User: The target is a bacterial polymerase beta nucleotidyltransferase domain-containing protein.

Target sequence: MINNDIKEIKDSLFSIAPYIFSNRPVLFAYLYGSYATGNVHPFSDLDIGVYIDDVPDLKYLELELSLSLEIDAKIESDVRTEVRIINNLPLVVIGNIITEGSLIYSINENIRVDFEVYVRKAYFDFLPVIRRYQNTYTDSAVC

Starting nanobody, numbered sequentially along the chain: DVQLVESGGGLVQPGGSLRLSCAASESISNIFLMAWYRQGPGEQRELVAVITNSGSTDYADSVKGRFTISRDNAKNMVYLLMSNLRPEDTAVYYCNRLSRDPWGQGTQVTVSS

Co-folded model of the target and the binder:
Amino acid sequence: MINNDIKEIKDSLFSIAPYIFSNRPVLFAYLYGSYATGNVHPFSDLDIGVYIDDVPDLKYLELELSLSLEIDAKIESDVRTEVRIINNLPLVVIGNIITEGSLIYSINENIRVDFEVYVRKAYFDFLPVIRRYQNTYTDSAVC
Amino acid sequence: DVQLVESGGGLVQPGGSLRLSCAASESISNIFLMAWYRQGPGEQRELVAVITNSGSTDYADSVKGRFTISRDNAKNMVYLLMSNLRPEDTAVYYCNRLSRDPWGQGTQVTVSS
């Protein structure tokens, strides 16, 4: 995928996000994954993490699919959107999303800031585990 | 599962005050967000107030300035102080850890002259 195509997809997403999410039980949302980092490959999904309110657990998959389809319908591209509810993911995983990702929607900035602080505190507690994993896989000084 | 028991509802005149309580069966100190919801007759459940673990709050426009949410992590309690109550505030009030099944029985608040 050409860098211009990535920018156009991201710009479109930022433009439509307020309209899509304001009518849904979404408190804030992040673009993450390859489109957030710019390392897009063929068949890369448009990964979006949403933090939600007032939805029964049984409806999680339905909401994720509904949002994915609505975003796909409004984006002028063949890219496939994958929405994931992040409320119950491990805090380290959420930490990666907010660190590597981009905020695309927020209903209340004070709550969002508190959420990111809360998540990063847990991320800091796991730093020794993360460092050991990184040293095993990514010795960039040798490369 | 965290069990949540709401209490403190009742019948009150317009302009009156009530304090709702929510008792949790487990520690809430590690729960990021606690909230109060309400459901009026024939209406959908709506978010009323939320409070983060560090004390930031937000309120529905309809209750802003009249309701105050608070939490006491040492007692595993969440409170909703309601003042200047209106007939439109009549509802069953529920406490939850943000959009989680199952819901408690709630506590009825009735504001009538």

Model: Every structure and effect here is a computed prediction, and none rests on a binding measurement.

User: What does S56D do in the nanobody's CDR2?

Model: Predicted affinity decreases sharply. The binder's Ser56 hydrogen-bonds to Asp114 on a target helix, whereas the aspartate design has no reliable binding pose. Replacing a hydroxyl donor with a negative charge probably turns that attraction into repulsion. The starting design remains the baseline.

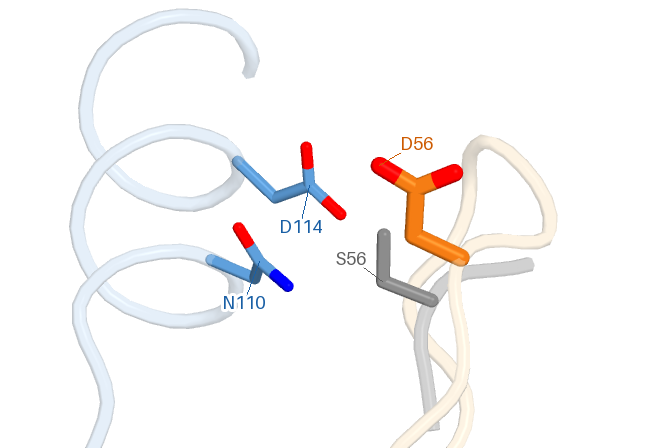
S56D near the target's Asn110 and Asp114, with the old side chain gray, the new one orange and target residues blue. Here and below, any dashes link polar atoms that lie close in one sampled model; only those that persist from model to model count as bonds in the text.

User: What about S54K in the same loop?

Model: It is predicted to be tolerated, with no real gain, so the baseline stays. Ser54 hydrogen-bonds to the target's Asp114, while lysine only rests against it, forming no salt bridge. The binder's Phe32 also loses contact with the target's Ile111. The hydrogen bond from position 54 appears dispensable.

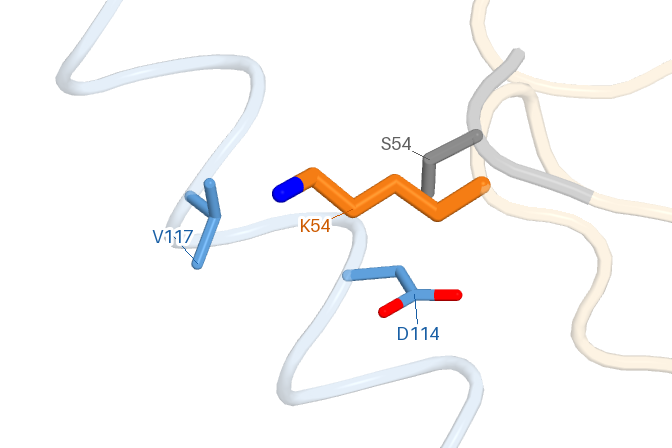
S54K beside the target's Asp114 and Val117.

User: And V50M, also in CDR2?

Model: Predicted affinity increases, and this design becomes the baseline. Val50 only grazes the target's Ile111, but methionine packs against both Ile111 and Leu27. Its longer, flexible side chain probably reaches a hydrophobic surface that valine is too short to cover.

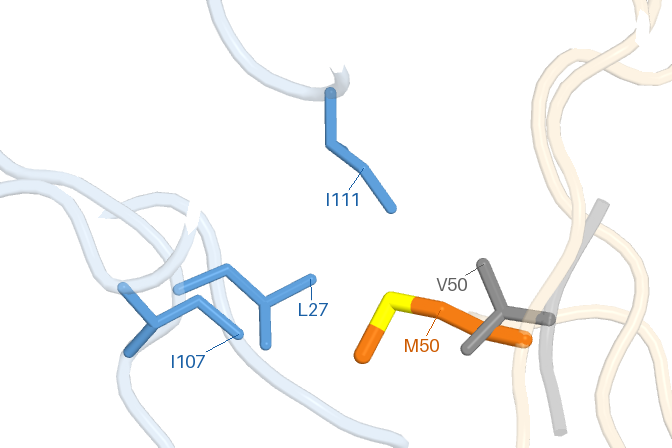
V50M with the target's Leu27, Ile107 and Ile111.

User: How does L33Y+S54N fare?

Model: The pair is predicted to be severely damaging and is dropped. In the baseline, Leu33 of CDR1 brushes the target's Leu27 and Tyr51, and Ser54 now makes only faint contact with Asp114. The mutant has no dependable pose. Since position 54 accepts lysine, crowding by Tyr33 is the likelier cause, though neither mutation is tested alone.

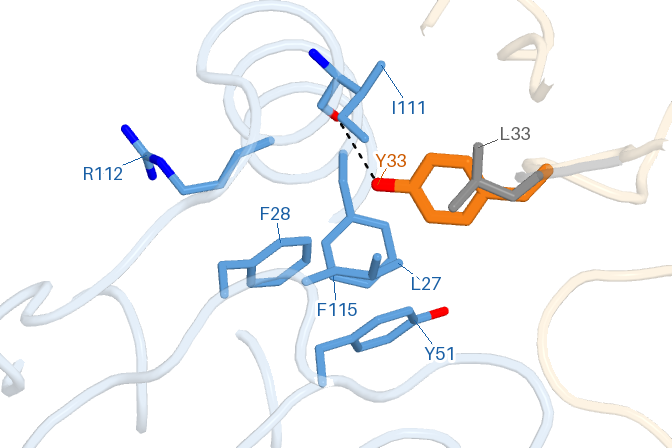
L33Y among the target's Leu27, Phe28, Tyr51, Ile111, Arg112 and Phe115.

User: What happens with S99D+R100Y in CDR3?

Model: Predicted affinity decreases, so the baseline holds. Ser99 lightly touches the target's Asp54 and Val55, and Arg100 skims its Asn88. Asp99 hydrogen-bonds to the Val55 backbone and to Tyr60, against which it also packs, but it sits close to the target's negative Asp54 and Asp57. Tyr100 finds no lasting partner, while the binder's Asp58 gains contact with Ile111. Adding an acid and removing a base near an acidic patch may outweigh the new contacts.

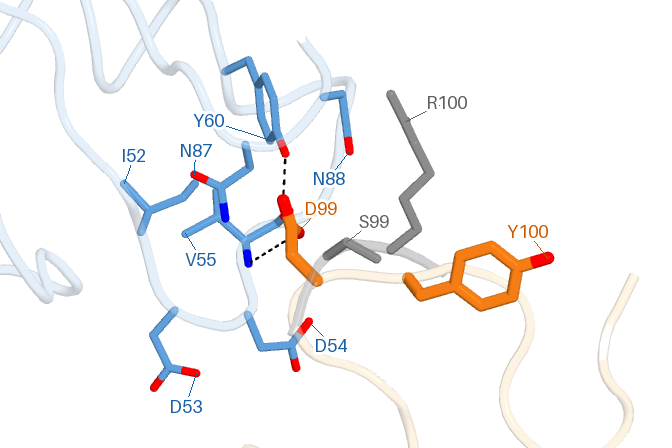
S99D+R100Y near the target's Asp53, Asp54, Val55, Tyr60 and Asn88.

User: What is the effect of S56M+R97G?

Model: There is a large decrease in predicted affinity, and the pair is discarded. Ser56 packs against the target's Asn110 and hydrogen-bonds to Asp114, while Arg97 in CDR3 has no stable target contact. No convincing pose emerges for the mutant. Methionine cannot replace the serine hydroxyl, but Gly97 might also loosen CDR3, so the cause is unresolved.

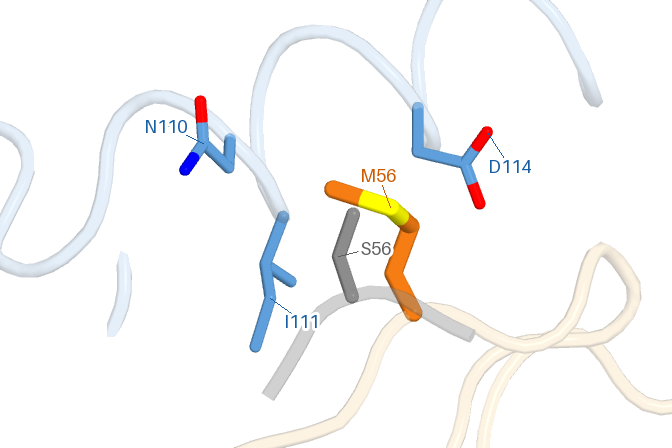
S56M beside the target's Asn110, Ile111 and Asp114.

User: How about S56V+L98Y?

Model: This is predicted to be highly damaging, leaving the baseline in place. Ser56 normally contacts the target's Asn110 and Asp114, and Leu98 of CDR3 lies against its Leu27, Tyr51 and Asp53. The mutant's placement is too uncertain to assign contacts. Valine removes the hydrogen-bond donor and tyrosine adds bulk, and either could be responsible.

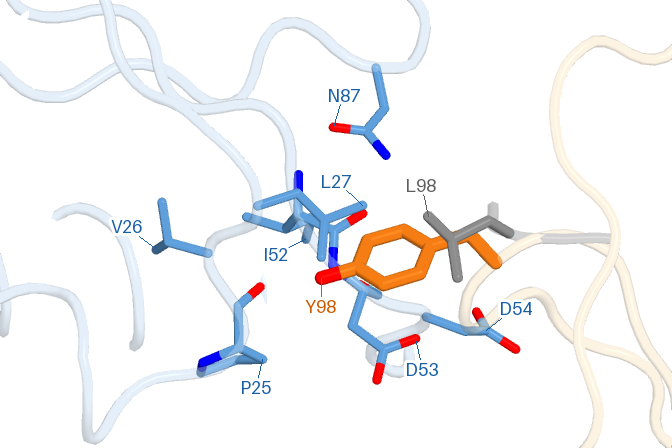
L98Y laid onto the baseline's pose, near the target's Leu27, Ile52, Asp53 and Asp54.

User: And L98Y+D101F, both in CDR3?

Model: Predicted affinity decreases steeply, and the design is set aside. Tyr98 keeps leucine's contacts with the target's Leu27, Tyr51 and Asp53, adds Ile52, and hydrogen-bonds to both the backbone and side chain of Asp53. Position 101 trades a glancing contact with the target's Pro56 for one with Asp54, and the binder's Asp58 picks up Ile111. These contacts do not explain the loss. Tyr98 is suspect because both designs containing it fare badly, but it is never isolated.

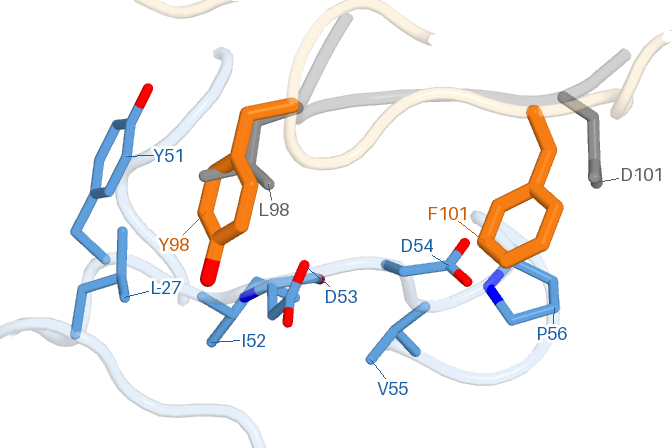
L98Y+D101F with the target's Leu27, Tyr51, Ile52, Asp53, Asp54 and Pro56.

User: What does R97Y+S99K do?

Model: Predicted affinity is essentially unchanged, and so is the baseline. Neither arginine nor tyrosine at 97 engages the target consistently, and Lys99 gives up serine's light contacts with the target's Asp54 and Val55. Elsewhere the binder's Arg100 gains Pro56, while its Tyr37 loses Asp53 and its Met50 loses Leu27. A positive charge near the acidic loop seems to offer little when it finds no partner.

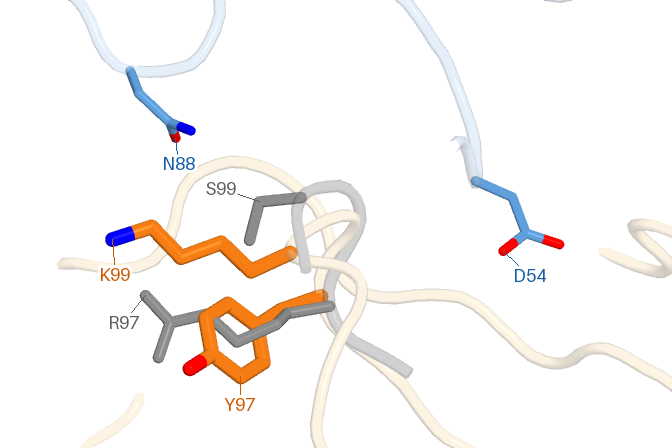
R97Y+S99K near the target's Asp54 and Asn88.

User: What about D101E alone?

Model: The mutation is predicted to be tolerated but brings no benefit, so it is not kept. Asp101 just reaches the target's Pro56, and glutamate makes no persistent contact. The charge is conserved at the edge of the interface, which probably explains the neutral result.

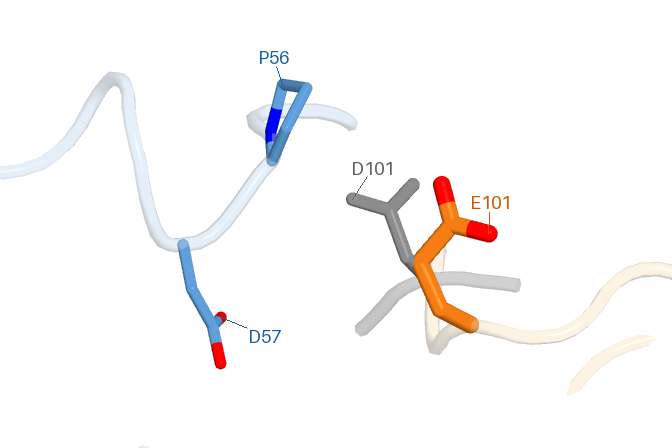
D101E near the target's Pro56 and Asp57.

User: How does N30G+S54A turn out?

Model: It is predicted to be advantageous, and both mutations join Met50 in the baseline. Position 30 in CDR1 hydrogen-bonds to the target's Tyr118 through its backbone, so glycine preserves that bond. Ala54, like serine, has only marginal contact with Asp114. The contacts offer no explanation for the gain, and neither mutation can be credited separately.

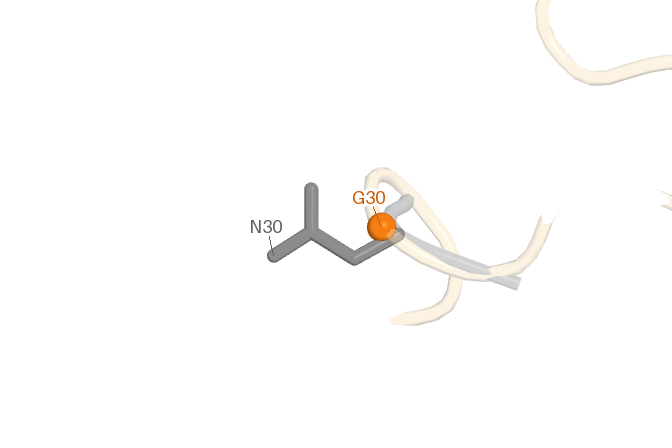
N30G, with no target residue close enough to be drawn.

User: What comes of F32M+L33R in CDR1?

Model: Predicted affinity decreases drastically, and the baseline stands. Phe32 packs against the target's Asp114, Phe115 and Tyr118, while Leu33 grazes Leu27 and Tyr51. The mutant lacks a credible pose. Methionine removes a flat ring from an aromatic patch, and arginine brings a long, charged side chain toward a largely hydrophobic surface. Either or both may be at fault.

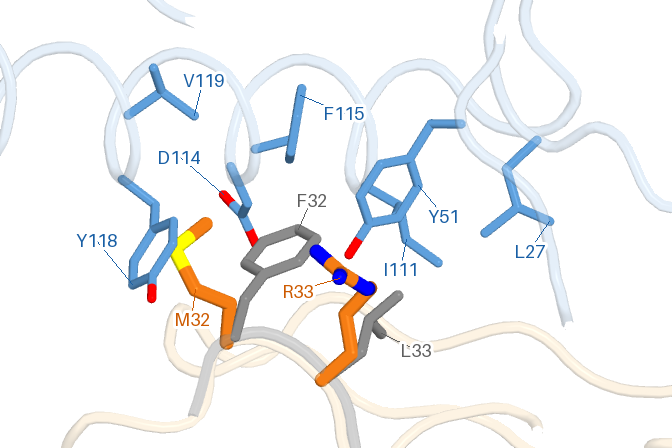
F32M+L33R laid onto the baseline's pose, among the target's Leu27, Tyr51, Ile111, Asp114, Phe115 and Tyr118.

User: And F32W+D101G?

Model: The pair is predicted to be advantageous and is carried into the baseline. Like phenylalanine, Trp32 contacts the target's Phe115 and Tyr118. It leaves Asp114 but adds Phe28, Ile111 and Tyr51, also hydrogen-bonding to Tyr51. Position 101 has no steady contact before or after.

The binder's framework engages too: Tyr37 packs against the target's Asp54, Arg45 forms a salt bridge with it, and Leu47 meets Asp53. Meanwhile, the binder's Gly30 loses its bond to Tyr118 and its Ser99 loses Asp54. The larger ring plausibly fills the aromatic patch better, although removing a negative charge at 101 may also help.

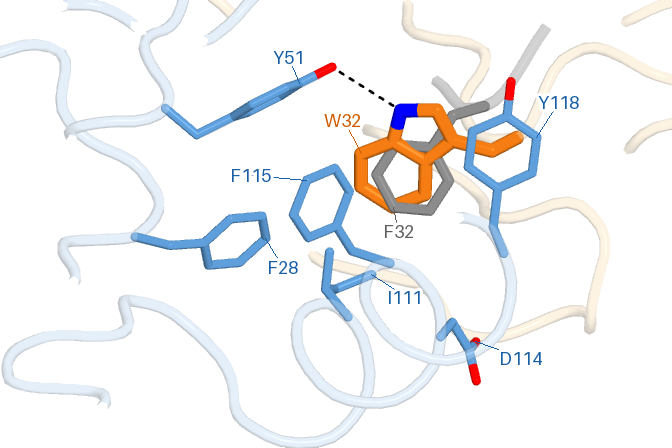
F32W among the target's Phe28, Tyr51, Ile111, Asp114, Phe115 and Tyr118.

User: What does W32F+T52I do?

Model: A steep decrease in predicted affinity rules it out. In the baseline, Trp32 covers the target's aromatic patch and bonds to Tyr51, while Thr52 of CDR2 packs against Ile111 and Asp114 and hydrogen-bonds to Asp114. The mutant has no trustworthy pose. Earlier designs dock with Phe32, so losing the threonine hydroxyl probably contributes, though this is not isolated.

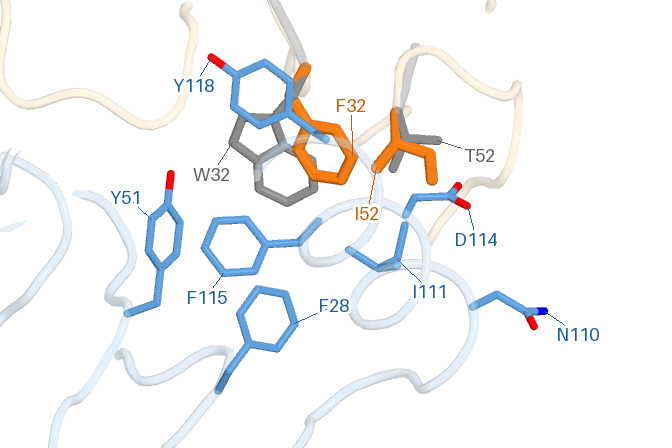
W32F+T52I laid onto the baseline's pose, near the target's Phe28, Tyr51, Ile111, Asp114, Phe115 and Tyr118.

User: What about S56M by itself?

Model: It is predicted to be strongly damaging and is not adopted. Met56 keeps serine's contact with the target's Asn110 and adds Ile111, but loses the hydrogen bond to Asp114. The binder's Trp32 switches its hydrogen bond from Tyr51 to Asp114, its Leu47 loses Asp53, and its Thr52 loses Ile111. Every design replacing Ser56, whether with aspartate, valine or methionine, fares badly, suggesting that this spot needs a small hydrogen-bond donor.

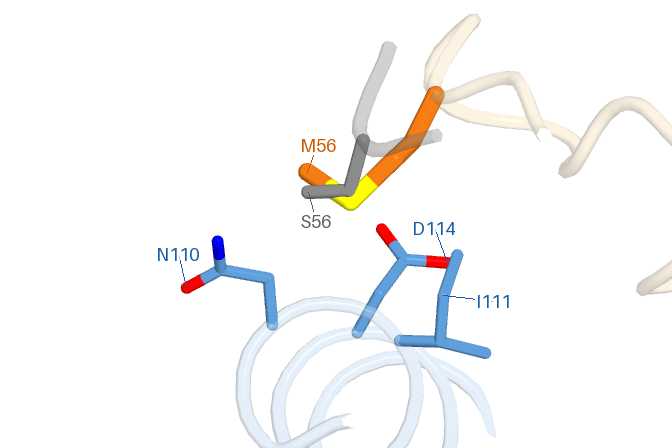
S56M against the target's Asn110, Ile111 and Asp114.

User: Which design is best overall?

Model: The baseline carrying N30G+F32W+V50M+S54A+D101G, which has a confidently modelled interface and far higher predicted affinity than the start.

Its sequence is: DVQLVESGGGLVQPGGSLRLSCAASESISGIWLMAWYRQGPGEQRELVAMITNAGSTDYADSVKGRFTISRDNAKNMVYLLMSNLRPEDTAVYYCNRLSRGPWGQGTQVTVSS

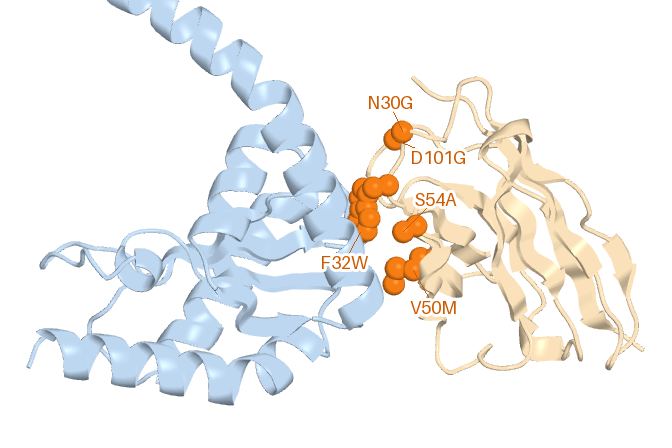
The final complex, with the target pale blue, the binder pale orange and side chains that differ from the start as orange spheres.

User: What does this target want from a binder?

Model: The predictions favor a hydrophobic center with well-placed polar partners around it. A large aromatic at binder position 32 covers the target's Phe28, Tyr51, Ile111, Phe115 and Tyr118. A long nonpolar residue suits position 50, where methionine ends up against Ile107 and Ile111, and Leu98 fits against Leu27, Tyr51 and Asp53.

Small hydroxyl side chains at binder positions 52 and 56 serve the target's Asp114, and the binder's Asp58 hydrogen-bonds to Asn108. Along the target's acidic stretch, Asp53 and Asp54 meet the framework's Tyr37, Leu47 and Trp103, while Asp54 and Asp57 form salt bridges with the binder's Arg45 and Arg100, respectively. Binder positions 30, 54 and 101 accept small residues.

Above all, the predictions argue against replacing Ser56. On weaker evidence from paired mutations, they also disfavor losing the ring at 32 or the hydroxyl at 52, enlarging Leu33 or Leu98, and making CDR3 more negative beside the target's aspartates.